Target, a HicB-like antitoxin domain protein from the Terrabacteria group: MRRFAVVLTPDLQDGGYVVTVPSLPGCVTEGDTVEEALANAKDAIALYLQYLNDKGEVPPLDPQSIVATVEVD

Starting binder, a nanobody: QVQLVESGGGLVQPGGSLRLSCAASGFTSSSMQVNWYRQVPGQGLEWVTSILSRGRTLYADSVKGRFTVSRDNPKSTVSLQMNSLKPEDTGVYYCMAMDRYSPSDFHWGQGTQVTVSS

Predicted complex (target, then binder):
């Protein structure tokens, strides 16, 4: 089992969420609810990894990512 | 069935421009997300840009300010305007489309060659 951190950003213009995957550049999807966005992200990641494999790319290692926030002035 | 056809590739001098197209059929254009990737000879696949179903665009840092992605939903096409081209932009450009409501159902084009060389 591999784990990937995802970032859900509310789309204030159109509603719903945009999902990005920090360790997989260009692995982006969207959903109308958090639940839908997470389900779509799971599918998008699986397809992204399959695409990399089909093109002969070495998939990224499972980075064991940590998501945190920091304050800046 | 869903089909994607890339076009618009070619040979151009550094500083030149090309406009790539990704024409989709069998896909609902209002729910379509399109990603552009490029494969540089001898290197891996690189994400270039995305245009989401609602029109939001995302760009790799290496192409920001030079490339513009847009969509024409009535024609079911996505265009990639590439300006200020560099030799480093040389590669095979692929579009990939996925449905916002069924993202596990995704499709790739065959690719179009872009060569930037003097």
């Amino acid at each position: 089992m591999r784990r990937f951190a995802v970032v859900l950003t509310p789309d204030l213009q159109d509603g719903g969420y945009v999902v990005t995957v920090p360790s997989l550049p260009g692995c982006v999807t969207e959903g109308d609810t958090v639940e839908e966005a997470l389900a779509n992200a799971k599918d998008a990641i699986a397809l992204y990894l399959q695409y990399l494999n089909d093109k002969g790319e070495v998939p990224p290692l499972d980075p064991q990512s940590i998501v945190a926030t920091v304050e800046v002035d | 069935q869903v089909q994607l056809v890339e076009s618009g590739g070619g040979l151009v001098q550094p500083g030149g421009s090309l406009r790539l197209s990704c024409a989709a059929s069998g896909f609902t254009s209002s729910s379509m997300q399109v990603n552009w990737y490029r494969q540089v000879p001898g290197q891996g696949l690189e994400w270039v840009t995305s245009i989401l179903s609602r029109g939001r665009t995302l760009y790799a840092d290496s192409v920001k300010g030079r490339f513009t992605v847009s969509r024409d939903n009535p024609k079911s096409t996505v265009s990639l305007q590439m300006n200020s081209l560099k030799p480093e932009d040389t590669g095979v450009y692929y579009c990939m489309a996925m449905d916002r409501y069924s993202p596990s159902d995704f499709h790739w084009g065959q690719g179009t060659q872009v060569t930037v060389s003097s």

The site spans target strands carrying Val18, Val28, Thr29 and Glu30, loops carrying Gly26 and Asp32, and a helical face from Asn40 to Tyr51. The binder's CDR1 and CDR2 meet the strands and loops, while CDR3 reaches the helix. Numbering is sequential along each chain, not by an antibody scheme, and every changed residue is the binder's. All structures and shifts in binding are computed, and none has been checked by measurement.

## Variant 1

If Leu52 to Ser with Pro103 to Ala is tested, it should come out behind the template, here the starting binder. Leu52 in CDR2 lies against target Val18, Val28 and Glu30, and Pro103 in CDR3 against target Asn40 and Asp43. Both replacements offer less nonpolar surface, a possible cause, but the variant yields no reliable pose.

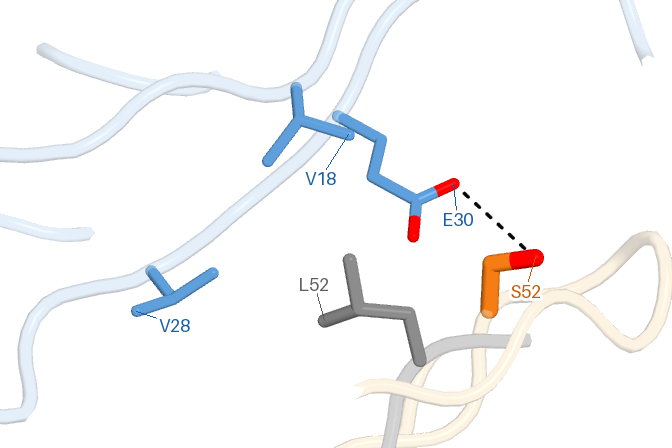
Leu52 to Ser near target Val18, Val28 and Glu30, with the old side chain gray, the new one orange and target residues blue. Dashes in these pictures mark polar contacts in a single prediction; the text counts only contacts that most of the models share.

## Variant 2

Predicted affinity class for Ser53 to Pro with Asp105 to Ser: improved. Position 53 gives up its hydrogen bonds to target Glu30, while Ser105 grazes target Leu47 and binder Arg56 gains a salt bridge to Glu30. Proline may stiffen CDR2, and dropping an aspartate may suit this acidic site. Both changes enter the template.

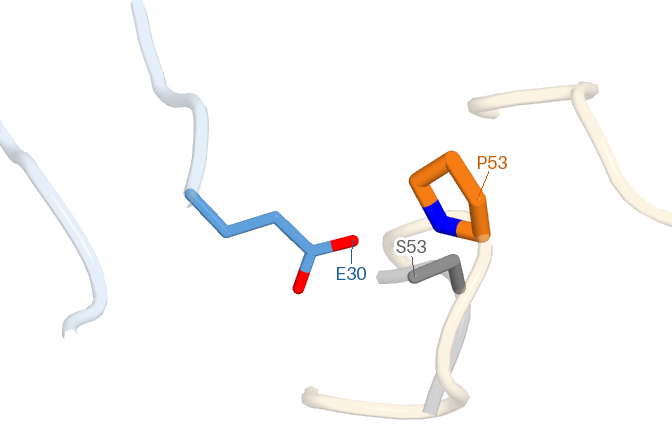
Ser53 to Pro beside target Glu30.

## Variant 3

Next is Leu52 to Phe with Leu58 to Asn. Predicted call: greatly reduces binding. In the template, these CDR2 leucines together cover target Val18, Val28, Thr29 and Glu30. No dependable pose emerges, but a ring could crowd this patch and a polar amide would cover it poorly.

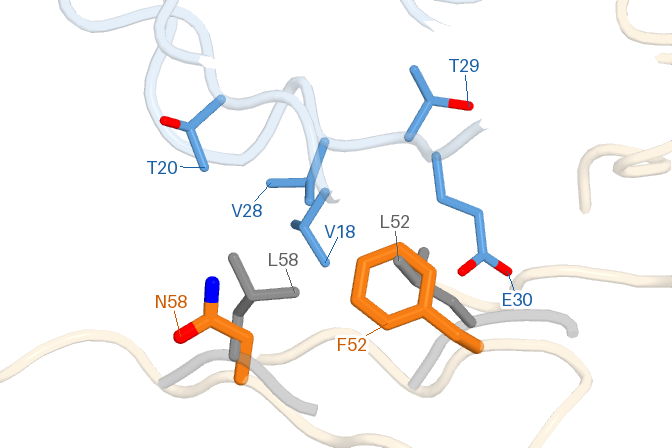
Leu52 to Phe and Leu58 to Asn near target Val18, Val28, Thr29 and Glu30.

## Variant 4

With Leu52 to Tyr and Arg100 to Asn in place, predicted binding falls sharply. Arg100 in CDR3 hydrogen bonds to the backbone of target Glu30, which the shorter asparagine may not reach, and tyrosine may be too bulky for the leucine's place. The new contacts cannot be modelled with confidence.

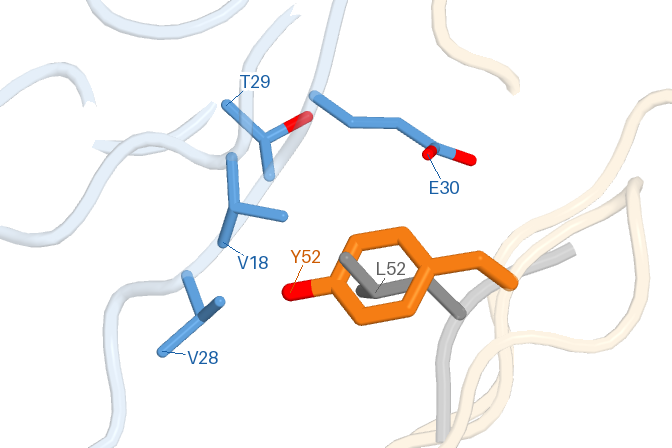
Leu52 to Tyr near target Val28, Thr29 and Glu30.

## Variant 5

If Leu52 to Ser with Phe106 to Thr is tested, it should come out far behind the template. Phe106 in CDR3 rests on target Leu47, Tyr48 and Tyr51. Small polar replacements probably weaken the hydrophobic hold on strand and helix at once, though the pose is too uncertain to tell.

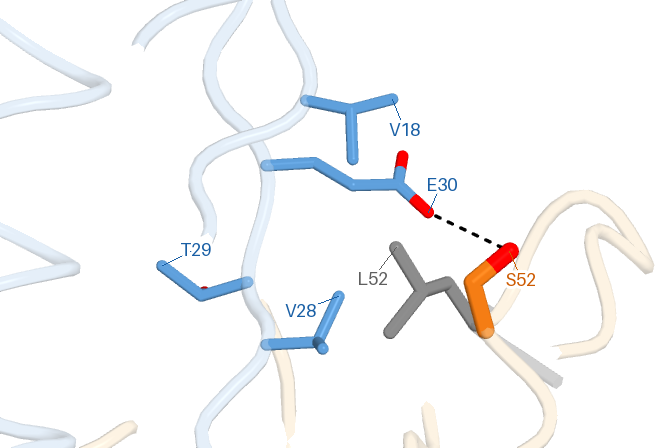
Leu52 to Ser near target Val18, Val28, Thr29 and Glu30.

## Variant 6

Predicted affinity class for Arg54 to Lys, Arg100 to Thr and Ser104 to Ala: improved. Lys54 keeps the salt bridge to target Asp32 and adds a backbone hydrogen bond to target Glu30. Position 100 shifts from Glu30 to target Thr29, and binder Tyr101 now hydrogen bonds to Glu30. Position 104 still only brushes target Leu47. The closer fit along the strand may outweigh the salt bridges that binder Arg56 loses. All three changes carry forward.

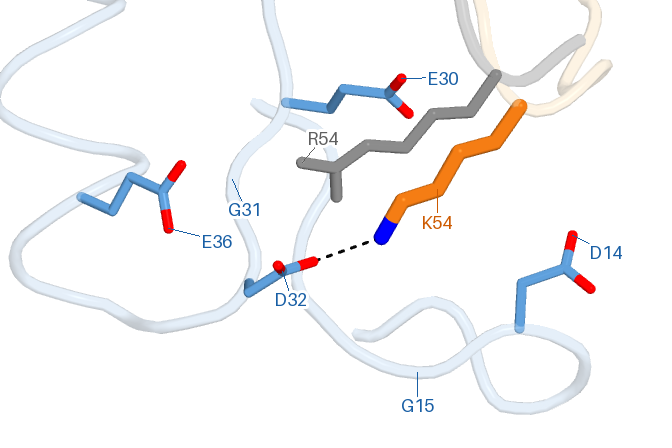
Arg54 to Lys near target Glu30 and Asp32.

## Variant 7

This variant has Ser30 to Thr and Arg56 to Ala. Predicted call: enhances binding. Position 30 in CDR1 has no lasting contact before or after. Position 56 loosens its contact with target Val18, while binder Leu52 picks up target Thr29 and Leu58 picks up target Val28. Removing a long side chain may let the leucines settle, though neither change is tried alone. Both join the template.

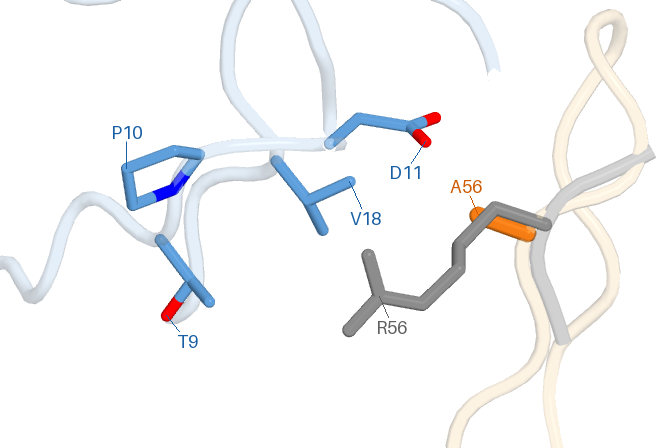
Arg56 to Ala near target Asp11 and Val18.

## Variant 8

With Thr100 to Val, Tyr101 to Gly and Pro103 to Gly in place, predicted binding drops steeply. Positions 100 and 101 leave target Thr29 and Glu30 for the helix around Asp43, and Gly103 lets go of target Asp43 and Leu47. Binder Asn35 also loses its hydrogen bond to target Gly26. Two glycines may leave CDR3 too flexible.

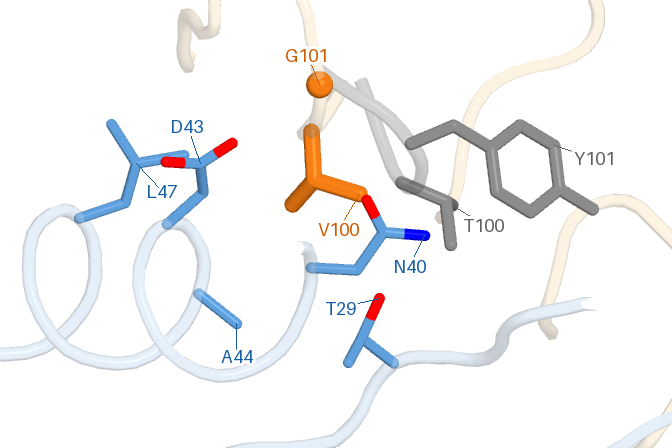
Thr100 to Val and Tyr101 to Gly near target Thr29, Asn40 and Asp43, with the old binder laid onto the new pose.

## Variant 9

If Lys54 to Arg with Phe106 to Asp is tested, it should come out well behind the template. Arg54 forms salt bridges with target Glu30 and Asp32, but Asp106 hardly reaches target Leu47 and abandons Tyr48 and Tyr51. Since earlier templates carry Arg54, putting a charge on this hydrophobic patch is the likelier cost.

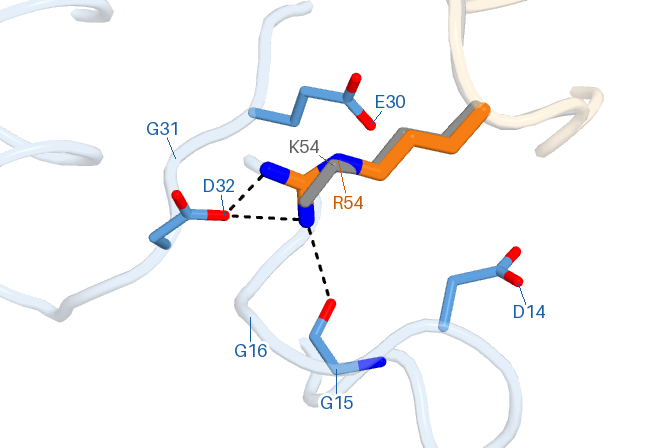
Lys54 to Arg near target Asp14, Gly15, Glu30 and Asp32.

## Variant 10

Predicted affinity class for Ser50 to Phe, Thr100 to Trp and Tyr101 to Ser: severely compromised. In the template, Ser50 skims target Gly26 and Val28, Thr100 sits against target Thr29, and Tyr101 bonds to target Glu30. Large rings may not fit at 50 and 100, and serine lacks tyrosine's reach, but no trustworthy pose is available.

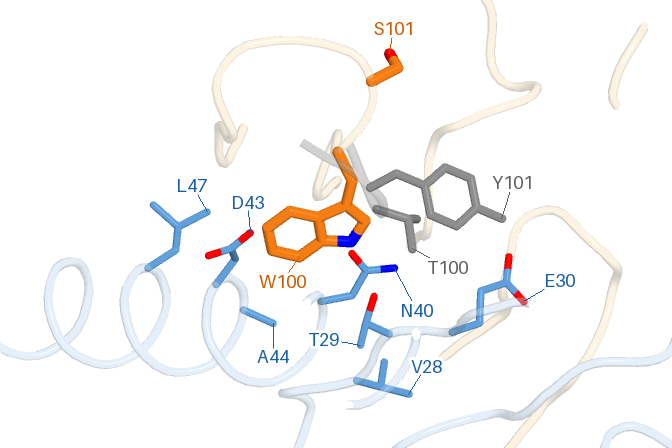
Thr100 to Trp and Tyr101 to Ser near target Thr29, Glu30 and Asn40.

## Variant 11

Here the changes are Val34 to Ile, Pro53 to Lys and Pro103 to Gly. Predicted call: strongly reduces binding. Position 34 stays clear of the target, and Lys53 gains a backbone hydrogen bond to target Glu30. Gly103 loses the helix, however, and binder Asn35, Leu52 and Leu58 all shed contacts. Replacing both prolines may loosen the loops.

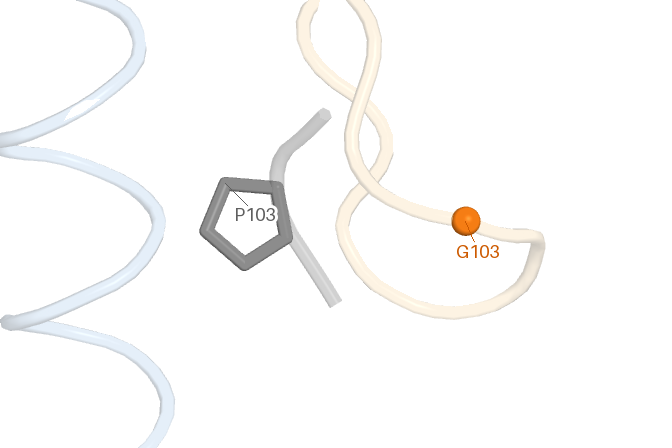
Pro103 to Gly, with the old binder laid onto the new pose and no target residue close enough to draw.

## Variant 12

With Ser50 to Val, Leu52 to Lys and Thr100 to Asp in place, predicted binding falls a long way. The pose is unresolved. Lysine would bring a charge to the nonpolar target Val18 and Val28, and aspartate would sit near acidic target Glu30, so either could be costly.

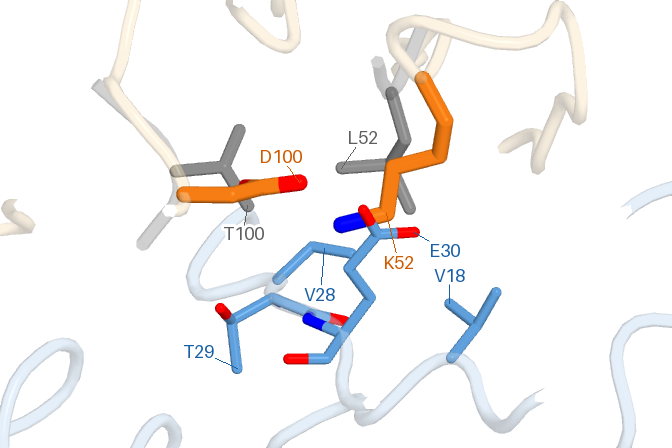
Leu52 to Lys and Thr100 to Asp near target Val18, Val28, Thr29 and Glu30.

## Variant 13

If Leu52 to His with Pro103 to Lys is tested, it should come out far behind the template. Histidine is flatter and more polar than the leucine covering target Val28. Lysine could in principle pair with target Asp43, but it lacks proline's rigidity. No convincing pose shows what either does.

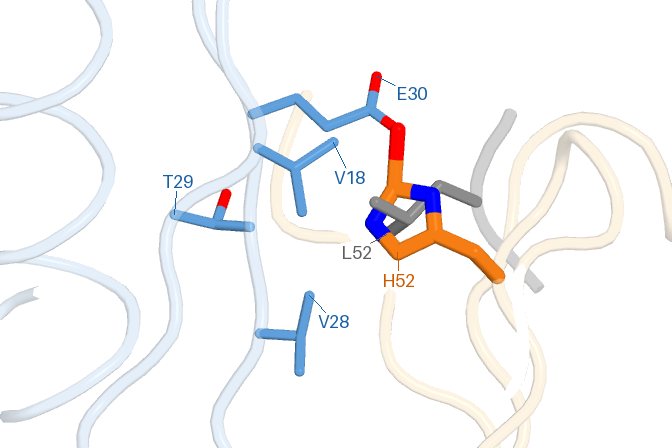
Leu52 to His near target Val18, Val28, Thr29 and Glu30.

## Variant 14

Predicted affinity class for Leu52 to Phe with Ser105 to Leu: heavily compromised. Ser105 has only a glancing contact with target Leu47, and the new arrangement is uncertain. Phe52 now fares badly alongside two different changes, suggesting that shape matters here as well as hydrophobicity.

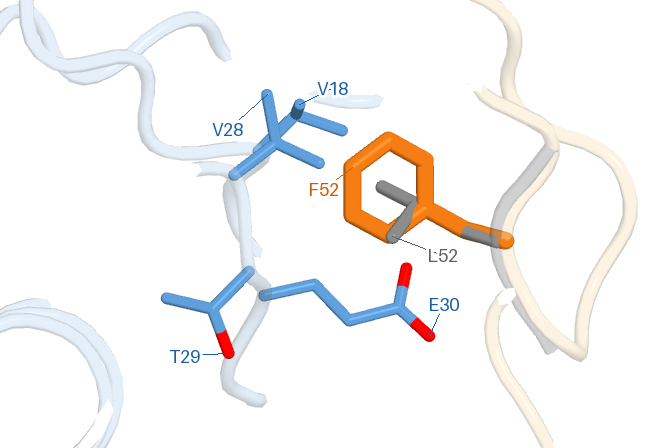
Leu52 to Phe near target Val18, Val28, Thr29 and Glu30, with the variant laid onto the earlier design's pose.

## Variant 15

This one combines Ala56 to Ile, Tyr101 to Ile and Pro103 to Leu. Predicted call: greatly reduces binding. Ile56 gains packing against target Asp11 and Val18, but Ile101 loses target Glu30, and Leu103 keeps target Asp43 without Leu47. Binder Lys54 and Thr100 lose their backbone hydrogen bonds too. The added nonpolar contact apparently cannot replace these links.

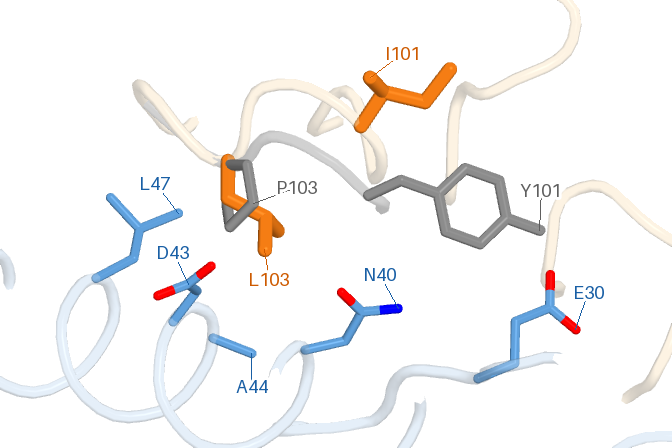
Pro103 to Leu and Tyr101 to Ile near target Glu30, Asp43 and Leu47.

## Variant 16

With Gln33 to Glu, Lys54 to Ser and Tyr101 to Arg in place, predicted binding falls sharply. Glu33 in CDR1 loses the hydrogen bond to the target Val28 backbone, perhaps because a carboxylate cannot donate one. Ser54 bonds to target Glu30 but gives up target Asp32. Arg101 takes over that salt bridge and leaves Glu30, an exchange that seems not to compensate.

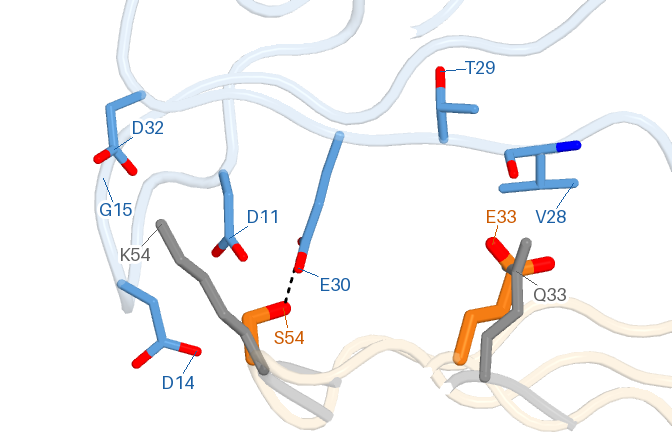
Lys54 to Ser and Gln33 to Glu near target Val28, Glu30 and Asp32.

## Variant 17

If Ser50 to Thr with Tyr101 to His is tested, it should come out behind the template. Thr50 gains contact with target Val28, but His101 only grazes target Glu30 and Asn40, and binder Lys54 loses its backbone bond to Glu30. Histidine is probably too short to stand in for tyrosine.

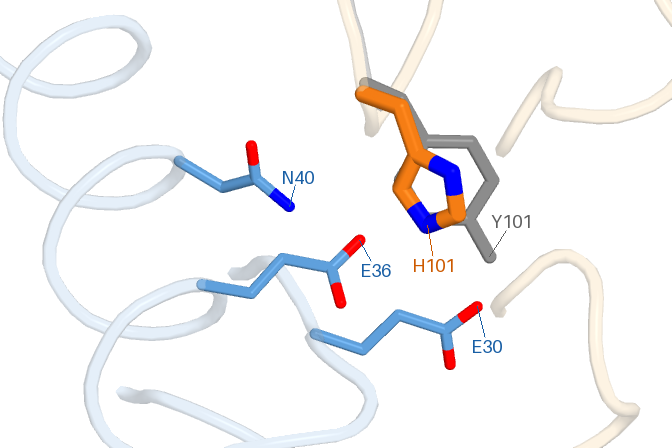
Tyr101 to His near target Glu30, Glu36 and Asn40.

## The best design

The best design is variant 7, predicted to bind far better than the start, with moderate confidence in its interface. It carries Ser30 to Thr, Ser53 to Pro, Arg54 to Lys, Arg56 to Ala, Arg100 to Thr, Ser104 to Ala and Asp105 to Ser.

Final sequence: QVQLVESGGGLVQPGGSLRLSCAASGFTSTSMQVNWYRQVPGQGLEWVTSILPKGATLYADSVKGRFTVSRDNPKSTVSLQMNSLKPEDTGVYYCMAMDTYSPASFHWGQGTQVTVSS

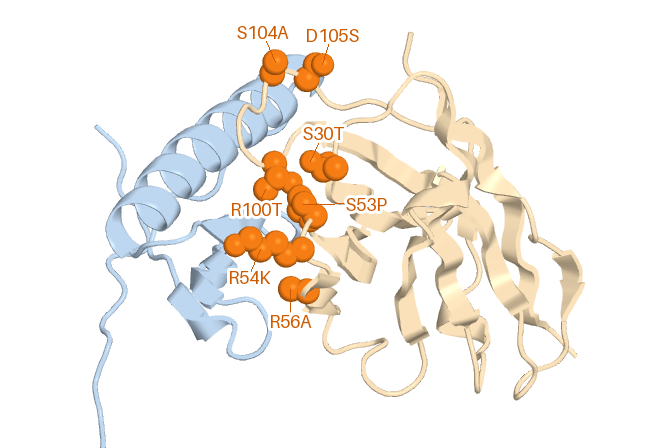
The whole final complex, with the target pale blue, the binder pale orange and side chains that differ from the start as orange spheres.

## What the target wants

Every variant combines changes, so preferences at single positions are inferences. Over target Val18 and Val28, the predictions favor leucines at binder positions 52 and 58; every variant that replaces Leu52 does worse. They also favor binder amides at 33 and 35 bonding to the target backbone, Thr100 against target Thr29, Tyr101 reaching target Glu30, and a positive side chain at 54 for target Asp32.

On the target helix, the predictions favor the binder's rigid Pro103 against Asp43 and Leu47, with aromatic Phe106 and framework Trp108 covering the patch around Tyr51. Compact residues suit binder positions 53, 56, 104 and 105. The predictions argue against rings or polar groups at 52, glycines at 101 and 103, new acidic residues at 33, 100 or 106, and extra packing that costs hydrogen bonds along the target strand.